A tryptophan on an exposed β-strand marks the binding site on this dTDP-4-dehydrorhamnose 3,5-epimerase from Eubacteriales. The binder is a 74-residue miniprotein. All structures and binding effects described here are computed, not measured.

Target: MEIIKQSKISGCFLLKPKTFGDERGTLIKPYHSDSYKALGLHSEYNEELVVTSHKNVIRGLHFQNPPFPQIKVVSCVMGRILDVVVDIRKGSPTYGEWEGFILDNENNYSLYVPEGMAHGYAVYSENTIVCYRMSNVFMPQLDSGIKWDSAGVLWDIESPIISPKDSGLISFDKFESRFVYK

Starting binder: EITASDVLEYDIDDDGDVVLRFRDPDGSTPHNSGTITFDPSEASDERIERLADRALEYYERLLARRRRRRRRRR

Modelled complex:
């Protein structure tokens, strides 16, 4: 496990997991508690999701509010995505800025998403499989988000498939964040 | 009127990856600025030109909205 890029957004890291391969295929370790501890990353995750998506889906931009916010580790185990964070920590030098990284099953990168990010992704391949690990379990009363097209993210999808829930999220311009940069 | 060079900066990082930086042309806060990092094979001229066009469209609408807010104050 190594950090291969640090985002301009503090606390966000692009990770390269240990990968093993032979004639049968590939084994990837996107999470290992001792490796995360050695890198100074959060190492206790209480929920994992596996999400399948059609091509041209956009999901996000999502976060869970205090007092139980989420650190996320995002991996694309099959297919290709543009994984995106928007910094919503009030007082951050990068407040309102976004960053996107390509995650796919060729690079095997993971994105480490700190608390106080609105997170989403655009799906560039059919039958794409994304795995998430979250530091805190989902809590519906704290679940929130900002509208996918309201923060200047350039998704590079002409006609995206977007859920009714995500289409109805508040615009970034009207959003009042509960996160404070430390 | 803004141009692509006002809102998009192209760079190559130390790993040889293409970095596209999109800047809010007004420079005000909060900002609609962002970055995409591509492997070189994903950064075709066609993709970069398409992203530049989409960025111009987005930022022109943003500037127009800001001008409408300023006019209401007069």
């Amino acid at each position: 496990m190594e950090i291969i890029k640090q985002s301009k957004i503090s606390g966000c890291f692009l990770l390269k997991p240990k990968t093993f391969g032979d004639e049968r295929g590939t084994l990837i370790k996107p999470y290992h508690s001792d490796s995360y501890k050695a890198l100074g990353l959060h190492s206790e995750y209480n929920e994992e999701l596996v999400v399948t998506s059609h091509k041209n889906v956009i999901r996000g931009l999502h976060f869970q509010n205090p007092p139980f916010p989420q650190i996320k580790v995002v991996s694309c185990v099959m297919g290709r995505i543009l994984d995106v964070v928007v910094d919503i920590r009030k007082g951050s030098p990068t407040y309102g800025e976004w960053e996107g990284f390509i995650l796919d099953n060729e690079n095997n990168y993971s994105l480490y998403v700190p608390e106080g990010m609105a997170h989403g992704y655009a799906v560039y391949s059919e039958n794409t499989i994304v795995c998430y690990r979250m530091s805190n379990v989902f809590m519906p009363q704290l679940d929130s988000g900002i509208k996918w097209d309201s923060a200047g993210v350039l998704w590079d999808i002409e006609s995206p498939i977007i859920s009714p829930k995500d289409s109805g999220l508040i615009s970034f311009d009207k959003f009042e964040s509960r996160f404070v940069y430390k | 009127e803004i141009t692509a060079s006002d809102v998009l900066e192209y760079d190559i990082d130390d790993d040889g990856d293409v970095v596209l930086r999109f800047r809010d042309p007004d420079g005000s806060t909060p900002h609609n600025s962002g970055t995409i990092t591509f492997d070189p094979s994903e950064a075709s001229d066609e993709r970069i030109e398409r992203l530049a066009d989409r960025a111009l469209e987005y930022y022109e609408r943003l500037l127009a909205r800001r001008r409408r807010r300023r006019r209401r104050r007069r």

The binder's third strand initially pairs with the backbone of target Trp98 and Gly100. Binder aspartates meet target Lys5, and arginines on the binder's helix meet target Asp156. Each mutant is compared with the parent sequence, the best design at that point.

## Mutant 1: strand 3 and the helix

Introducing S33N/G34K/R54P is predicted to lower binding greatly. Binder Ser33 pairs with target Trp98 in the parent, and binder Arg54 forms a salt bridge with target Asp156. The mutant has no reliable pose, so its contacts cannot be compared.

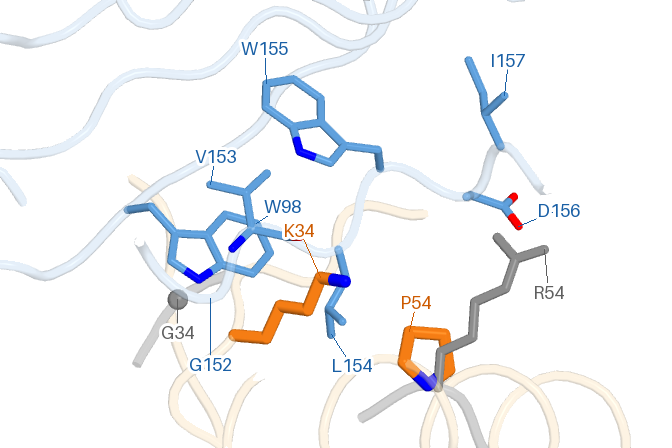
R54P and G34K overlaid on the parent pose near target Trp98 and Asp156, with old side chains gray, new ones orange and target residues blue. Throughout, dashed lines are the polar contacts of just the one model drawn; the text counts only contacts that most of the models share.

## Mutant 2: positions 32, 36 and 38

Once N32D/I36R/F38W is made, the binder is expected to grip far more loosely, and no convincing complex forms. Binder Ile36 ordinarily rests on target Leu82 and Trp98, and Phe38 on target Ile102. Arginine may suit this nonpolar surface poorly, although it is not tested alone.

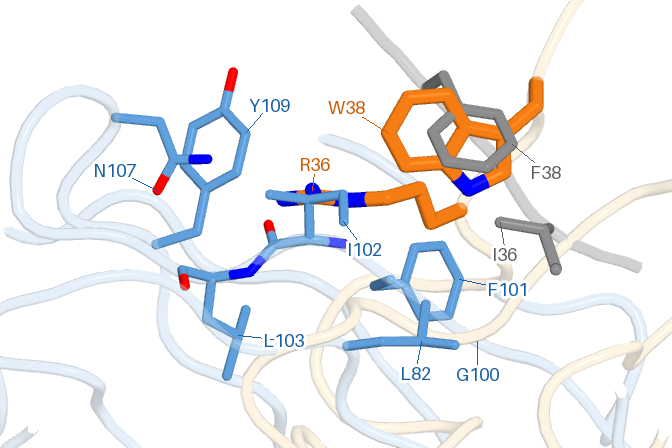
I36R and F38W overlaid on the parent pose near target Leu82 and Ile102.

## Mutant 3: position 37

T37M renders the modelled binder much less sticky. Methionine keeps threonine's contact with target Lys5 but loses the packing on Phe101 and the backbone hydrogen bond with Gly100. A short, β-branched residue probably holds the paired strands together better.

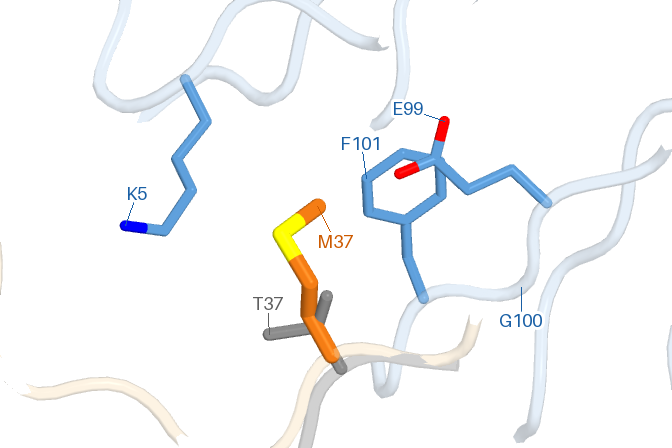
T37M beside target Lys5, Gly100 and Phe101.

## Mutant 4: the helix tail

R73A is classed as affinity-enhancing in the prediction and enters the parent sequence. Neither residue makes lasting contact with the target, so the interface does not explain the gain.

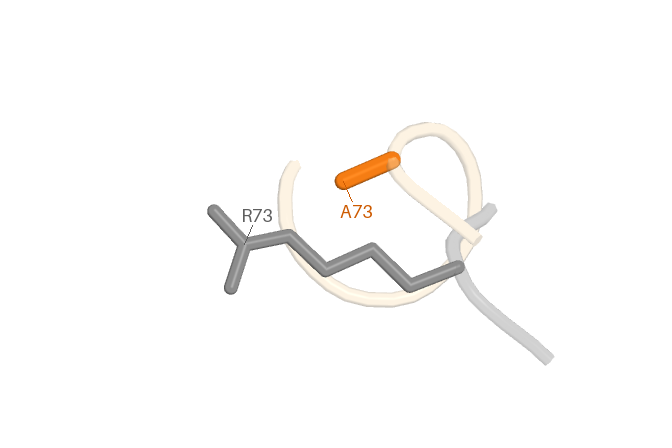
R73A, with the old binder overlaid on the new pose and no target residue near enough to draw.

## Mutant 5: along strand 3

The predicted change in binding for N32V/S33V/T35I is an increase, and all three are retained. Binder Val32 gains a backbone hydrogen bond to target Lys8, while Val33 keeps the pairing with Trp98. Binder Ile35 preserves its backbone bonds and packs against target Lys8 and Glu99, although Pro30 loses contact with target Glu97. Valine and isoleucine favor β-structure and may together steady the strand.

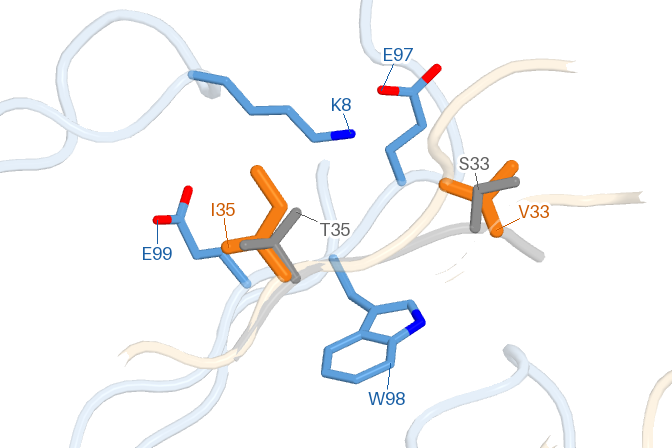
T35I and S33V beside target Lys8, Trp98 and Glu99.

## Mutant 6: positions 15, 38 and 49

D15N/F38M/E49G strengthens computed binding and yields the next parent. Binder Asn15 exchanges the salt bridge with target Lys5 for packing and a hydrogen bond to the Ile4 backbone. Binder Met38 still lies on target Ile102, and position 49 remains out of contact.

Elsewhere, binder Asp17 moves from target Lys5 to Tyr109, and Thr37 now hydrogen-bonds to Lys5 and the Ile102 backbone. The extended strand pairing may outweigh the lost contacts, which include binder Tyr58's hydrogen bond to target Gly152.

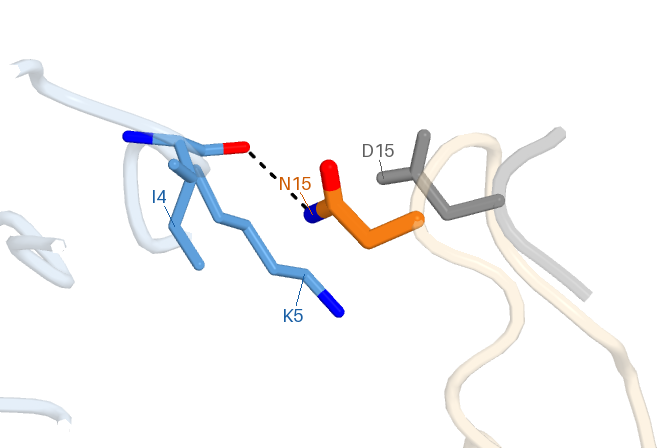
D15N beside target Ile4 and Lys5.

## Mutant 7: positions 13, 22 and 47

Introducing D13T/F22V/R47G is predicted to reduce binding sharply. Binder Thr13 loses the salt bridge to target Lys5, and Gly47 loses contact with target Tyr124 and Asp156. Binder Val22 still touches target Trp98 and Leu154, but offers less surface than phenylalanine. Binder Asn15, Asp17 and Met38 also lose interactions, so no single cause emerges.

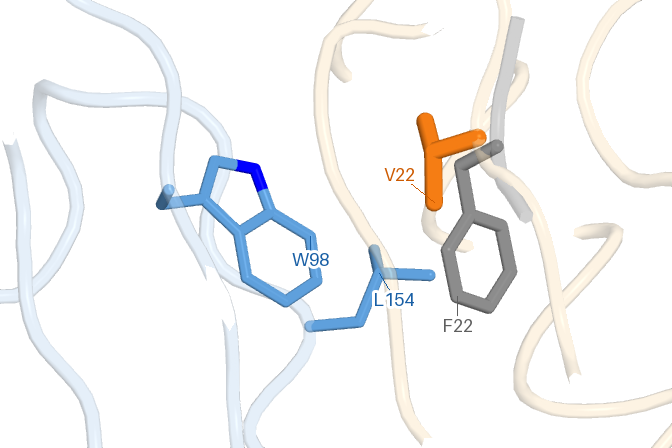
F22V beside target Trp98 and Leu154.

## Mutant 8: positions 33, 47 and 55

With V33L/R47Q/A55I, the expected grip is far looser than the parent's, and the pose is uncertain. Glutamine lacks the charge that binder Arg47 offers target Asp156, and leucine favors a strand less than valine does. Binder Ala55 only grazes target Leu154, and isoleucine there might crowd the binder's core.

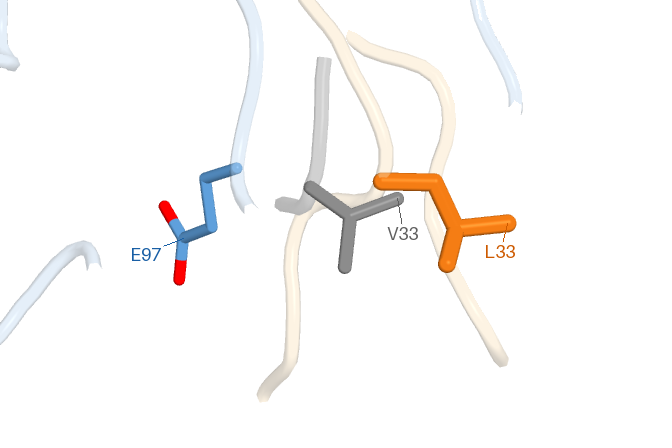
V33L beside target Glu97.

## Mutant 9: positions 19, 42 and 47

V19E/E42D/R47Y leaves the modelled binder about as sticky as before, and the parent stays. Binder Glu19 gains a salt bridge to target Lys5, while Asp42 keeps one to Arg80 but remains near the like-charged Asp104. Binder Tyr47 trades its salt bridge for broader packing on target Ile102, Tyr124 and Asp156, and a hydrogen bond to Tyr124. Losses, including binder Asn15's bond to target Ile4, may offset these gains.

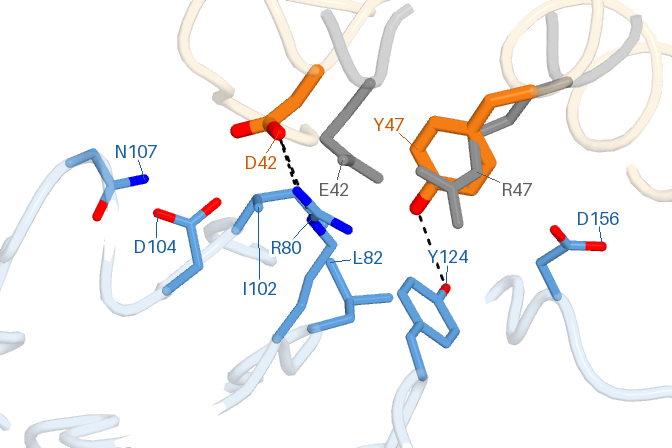
R47Y and E42D among target Arg80, Ile102, Tyr124 and Asp156.

## Mutant 10: positions 22, 32, 42 and 51

F22P/V32M/E42D/L51G is predicted to be strongly affinity-reducing, with no dependable pose. It removes the binder's Phe22 ring from target Trp98 and Leu154, and its Leu51 side chain from target Asp156. Proline in a strand and glycine in a helix could also unsettle the fold. E42D, tolerated in mutant 9, is a less likely cause.

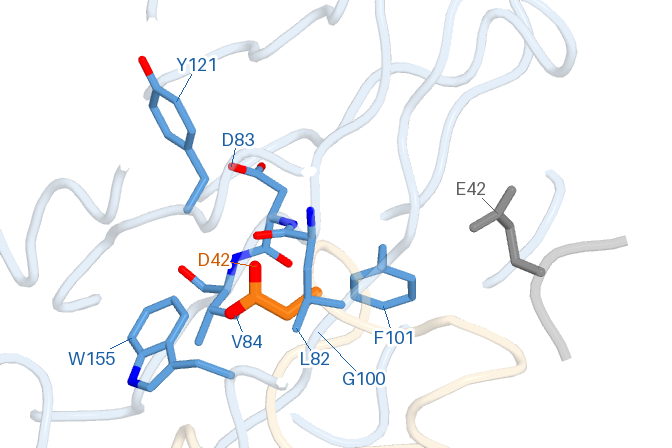
E42D overlaid on the parent pose, with target Leu82, Gly100 and Phe101 drawn.

## Mutant 11: positions 17, 32 and 55

The computed effect of D17E/V32S/A55L is a large decrease in binding. In the parent, binder Asp17 hydrogen-bonds to target Tyr109 and the Val32 backbone to target Lys8. The mutant cannot be placed with confidence. As in mutant 8, Ala55 is enlarged, but its role is not isolated.

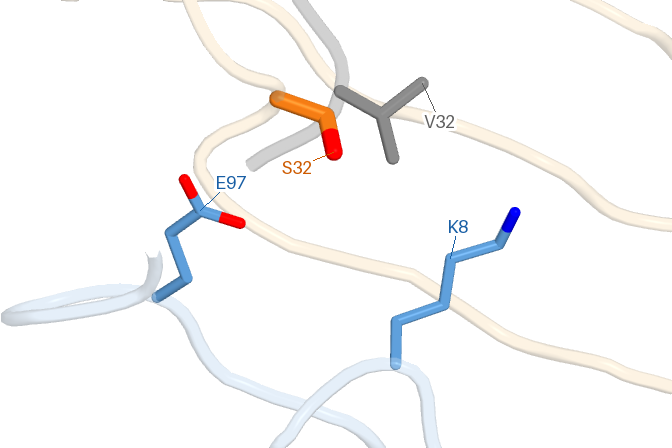
V32S beside target Lys8 and Glu97.

## Mutant 12: positions 17, 35, 36 and 54

D17E/I35W/I36L/R54D markedly weakens predicted binding. Binder Glu17 loses target Tyr109, and Leu36 keeps Leu82 but exchanges Trp98 for Gly100. Binder Trp35 adds contact with target Glu97. Binder Asp54 replaces salt bridges to target Asp156 and Glu158 with a negative charge beside Asp156, which is probably repulsive.

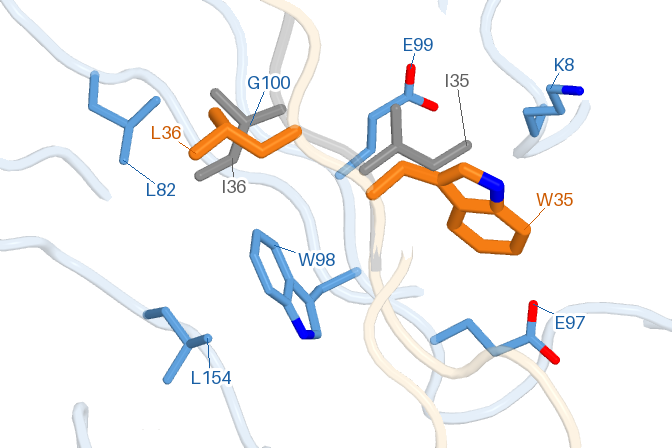
I35W and I36L among target Lys8, Leu82, Glu97 and Trp98.

## Mutant 13: position 35

Introducing I35W alone is predicted to lower binding greatly. The ring keeps isoleucine's contacts and also reaches target Glu97, but binder Val32 loses its backbone bond to target Lys8, as it does in mutant 12. The added bulk may disturb that end of the strand.

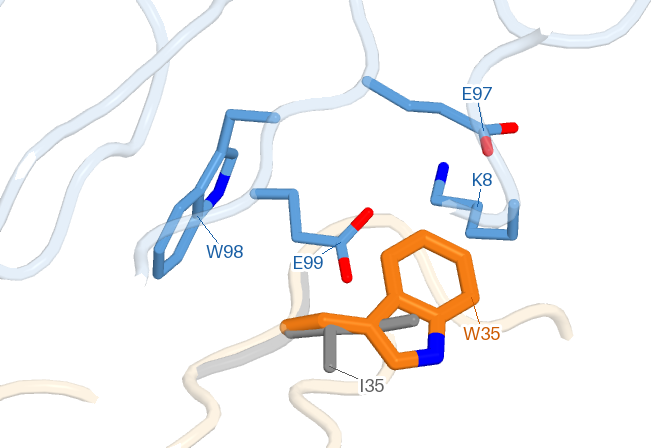
I35W beside target Lys8, Glu97 and Glu99.

## Mutant 14: position 54

Once R54P is made, the binder is expected to hold the target far more loosely. Its salt bridges to target Asp156 and Glu158 disappear, and proline merely brushes Leu154. Lost charge pairing and helix distortion may both contribute, and this substitution could by itself account for mutant 1.

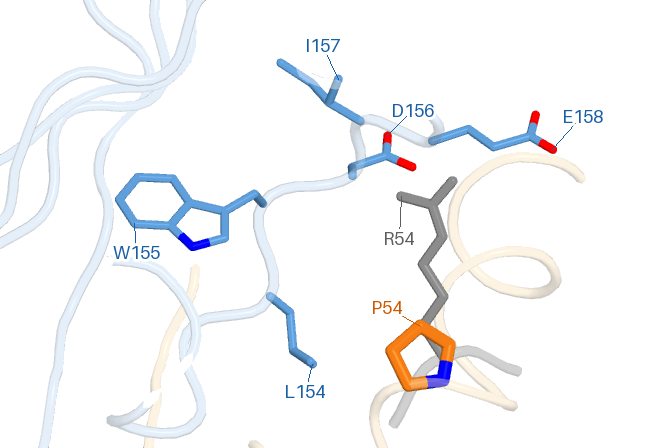
R54P beside target Leu154, Asp156 and Glu158.

## Mutant 15: positions 33, 34 and 51

V33R/G34M/L51F makes the binder far less sticky in the model, and no credible pose remains. Binder Val33 and Gly34 ordinarily lie by target Trp98, and Leu51 against target Asp156. All three replacements are larger, so crowding is plausible.

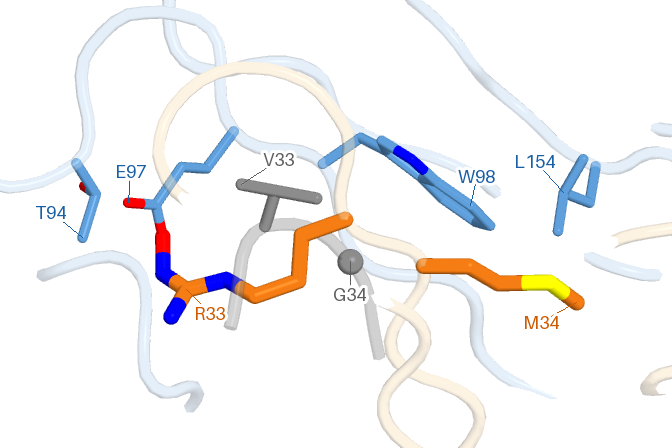
V33R and G34M beside target Glu97, Trp98 and Leu154.

## Mutant 16: positions 36, 39 and 51

I36A/D39N/L51E is computed to be strongly affinity-reducing, again without a trustworthy pose. Binder Asn39 removes a negative charge near target Asp104, but Glu51 would introduce one near target Asp156. Alanine probably cannot cover target Leu82 and Trp98 as binder Ile36 does.

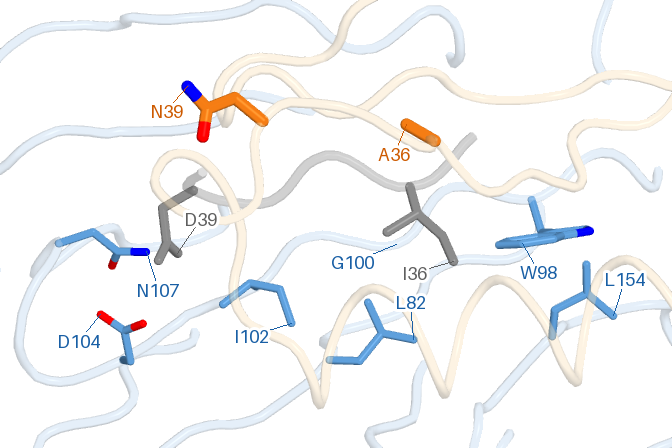
I36A and D39N overlaid on the parent pose near target Leu82, Trp98 and Asp104.

## Mutant 17: positions 23, 39, 42 and 47

The predicted change for R23L/D39P/E42Y/R47V is an increase in binding, and this mutant becomes the parent. Binder Pro39 packs on target Ile102, and Tyr42 on Arg80, Ile102 and Tyr124, replacing two acids that sat near target Asp104. Binder Leu23 and Val47 make no sustained target contact.

Better packing and less repulsion plausibly outweigh the lost salt bridges from binder positions 42 and 47, and that between binder Arg54 and target Glu158. Arg47 thus appears dispensable, as mutant 9 suggests.

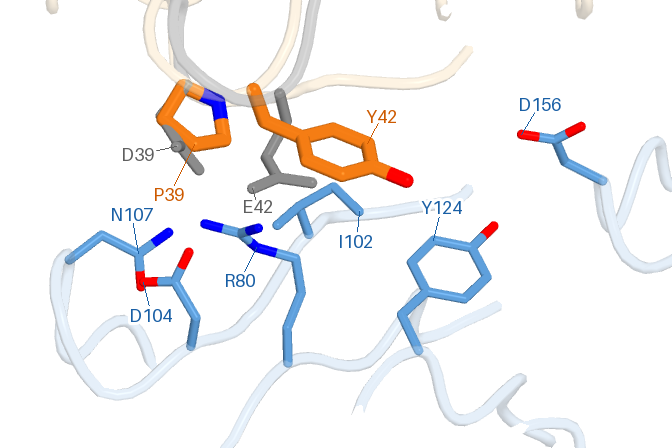
E42Y and D39P among target Arg80, Ile102, Asp104 and Tyr124.

## Mutant 18: positions 19, 36 and 50

V19W/I36V/R50H substantially weakens modelled binding. Binder Trp19 gains packing on target Lys5, and the smaller Val36 still touches Leu82 and Trp98. Binder His50 makes only a hydrogen bond to target Asp156, where arginine both packs and forms a salt bridge. That loss may matter, though the substitutions are not separated.

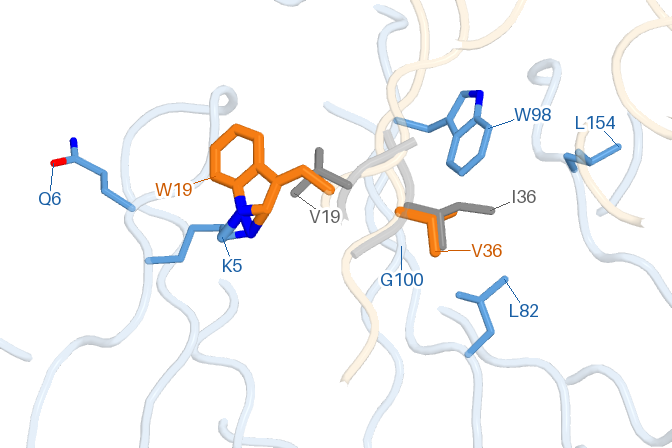
I36V and V19W beside target Lys5, Leu82 and Trp98.

## The resulting design

The best design is mutant 17, which also carries the substitutions of mutants 4, 5 and 6. It is predicted to bind far better than the starting binder, with a confidently modelled interface.

Final binder: EITASDVLEYDIDDNGDVVLRFLDPDGSTPHVVGIITMPPSYASDEVIGRLADRALEYYERLLARRRRRRRRAR

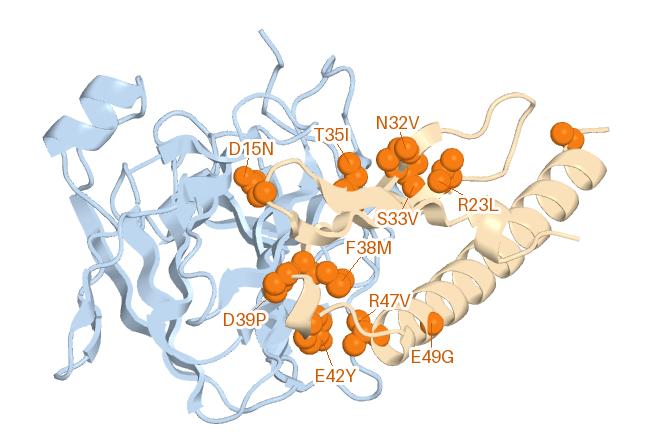
The final complex, with the target pale blue, the binder pale orange and side chains differing from the start as orange spheres.

The predictions favor a binder strand paired with the backbone of target Trp98, Gly100 and Ile102, with β-branched residues at binder positions 32, 33 and 35 to 37. The best design covers target Leu82, Trp98 and Leu154 with binder Ile36 and Phe22, and the surface around target Ile102 with the uncharged Met38, Pro39 and Tyr42. At the edges, binder Arg50 and Arg54 complement target Asp156, while Asp13, Asn15 and Asp17 supply polar partners for target Lys5, Ile4 and Tyr109.

The clearest predicted liabilities, each tested alone, are tryptophan at binder position 35, methionine at 37 and proline at 54. Combined substitutions argue more tentatively against enlarging Gly34 or Ala55, replacing Phe22 or Ile36, and placing acids near target Asp104 or Asp156.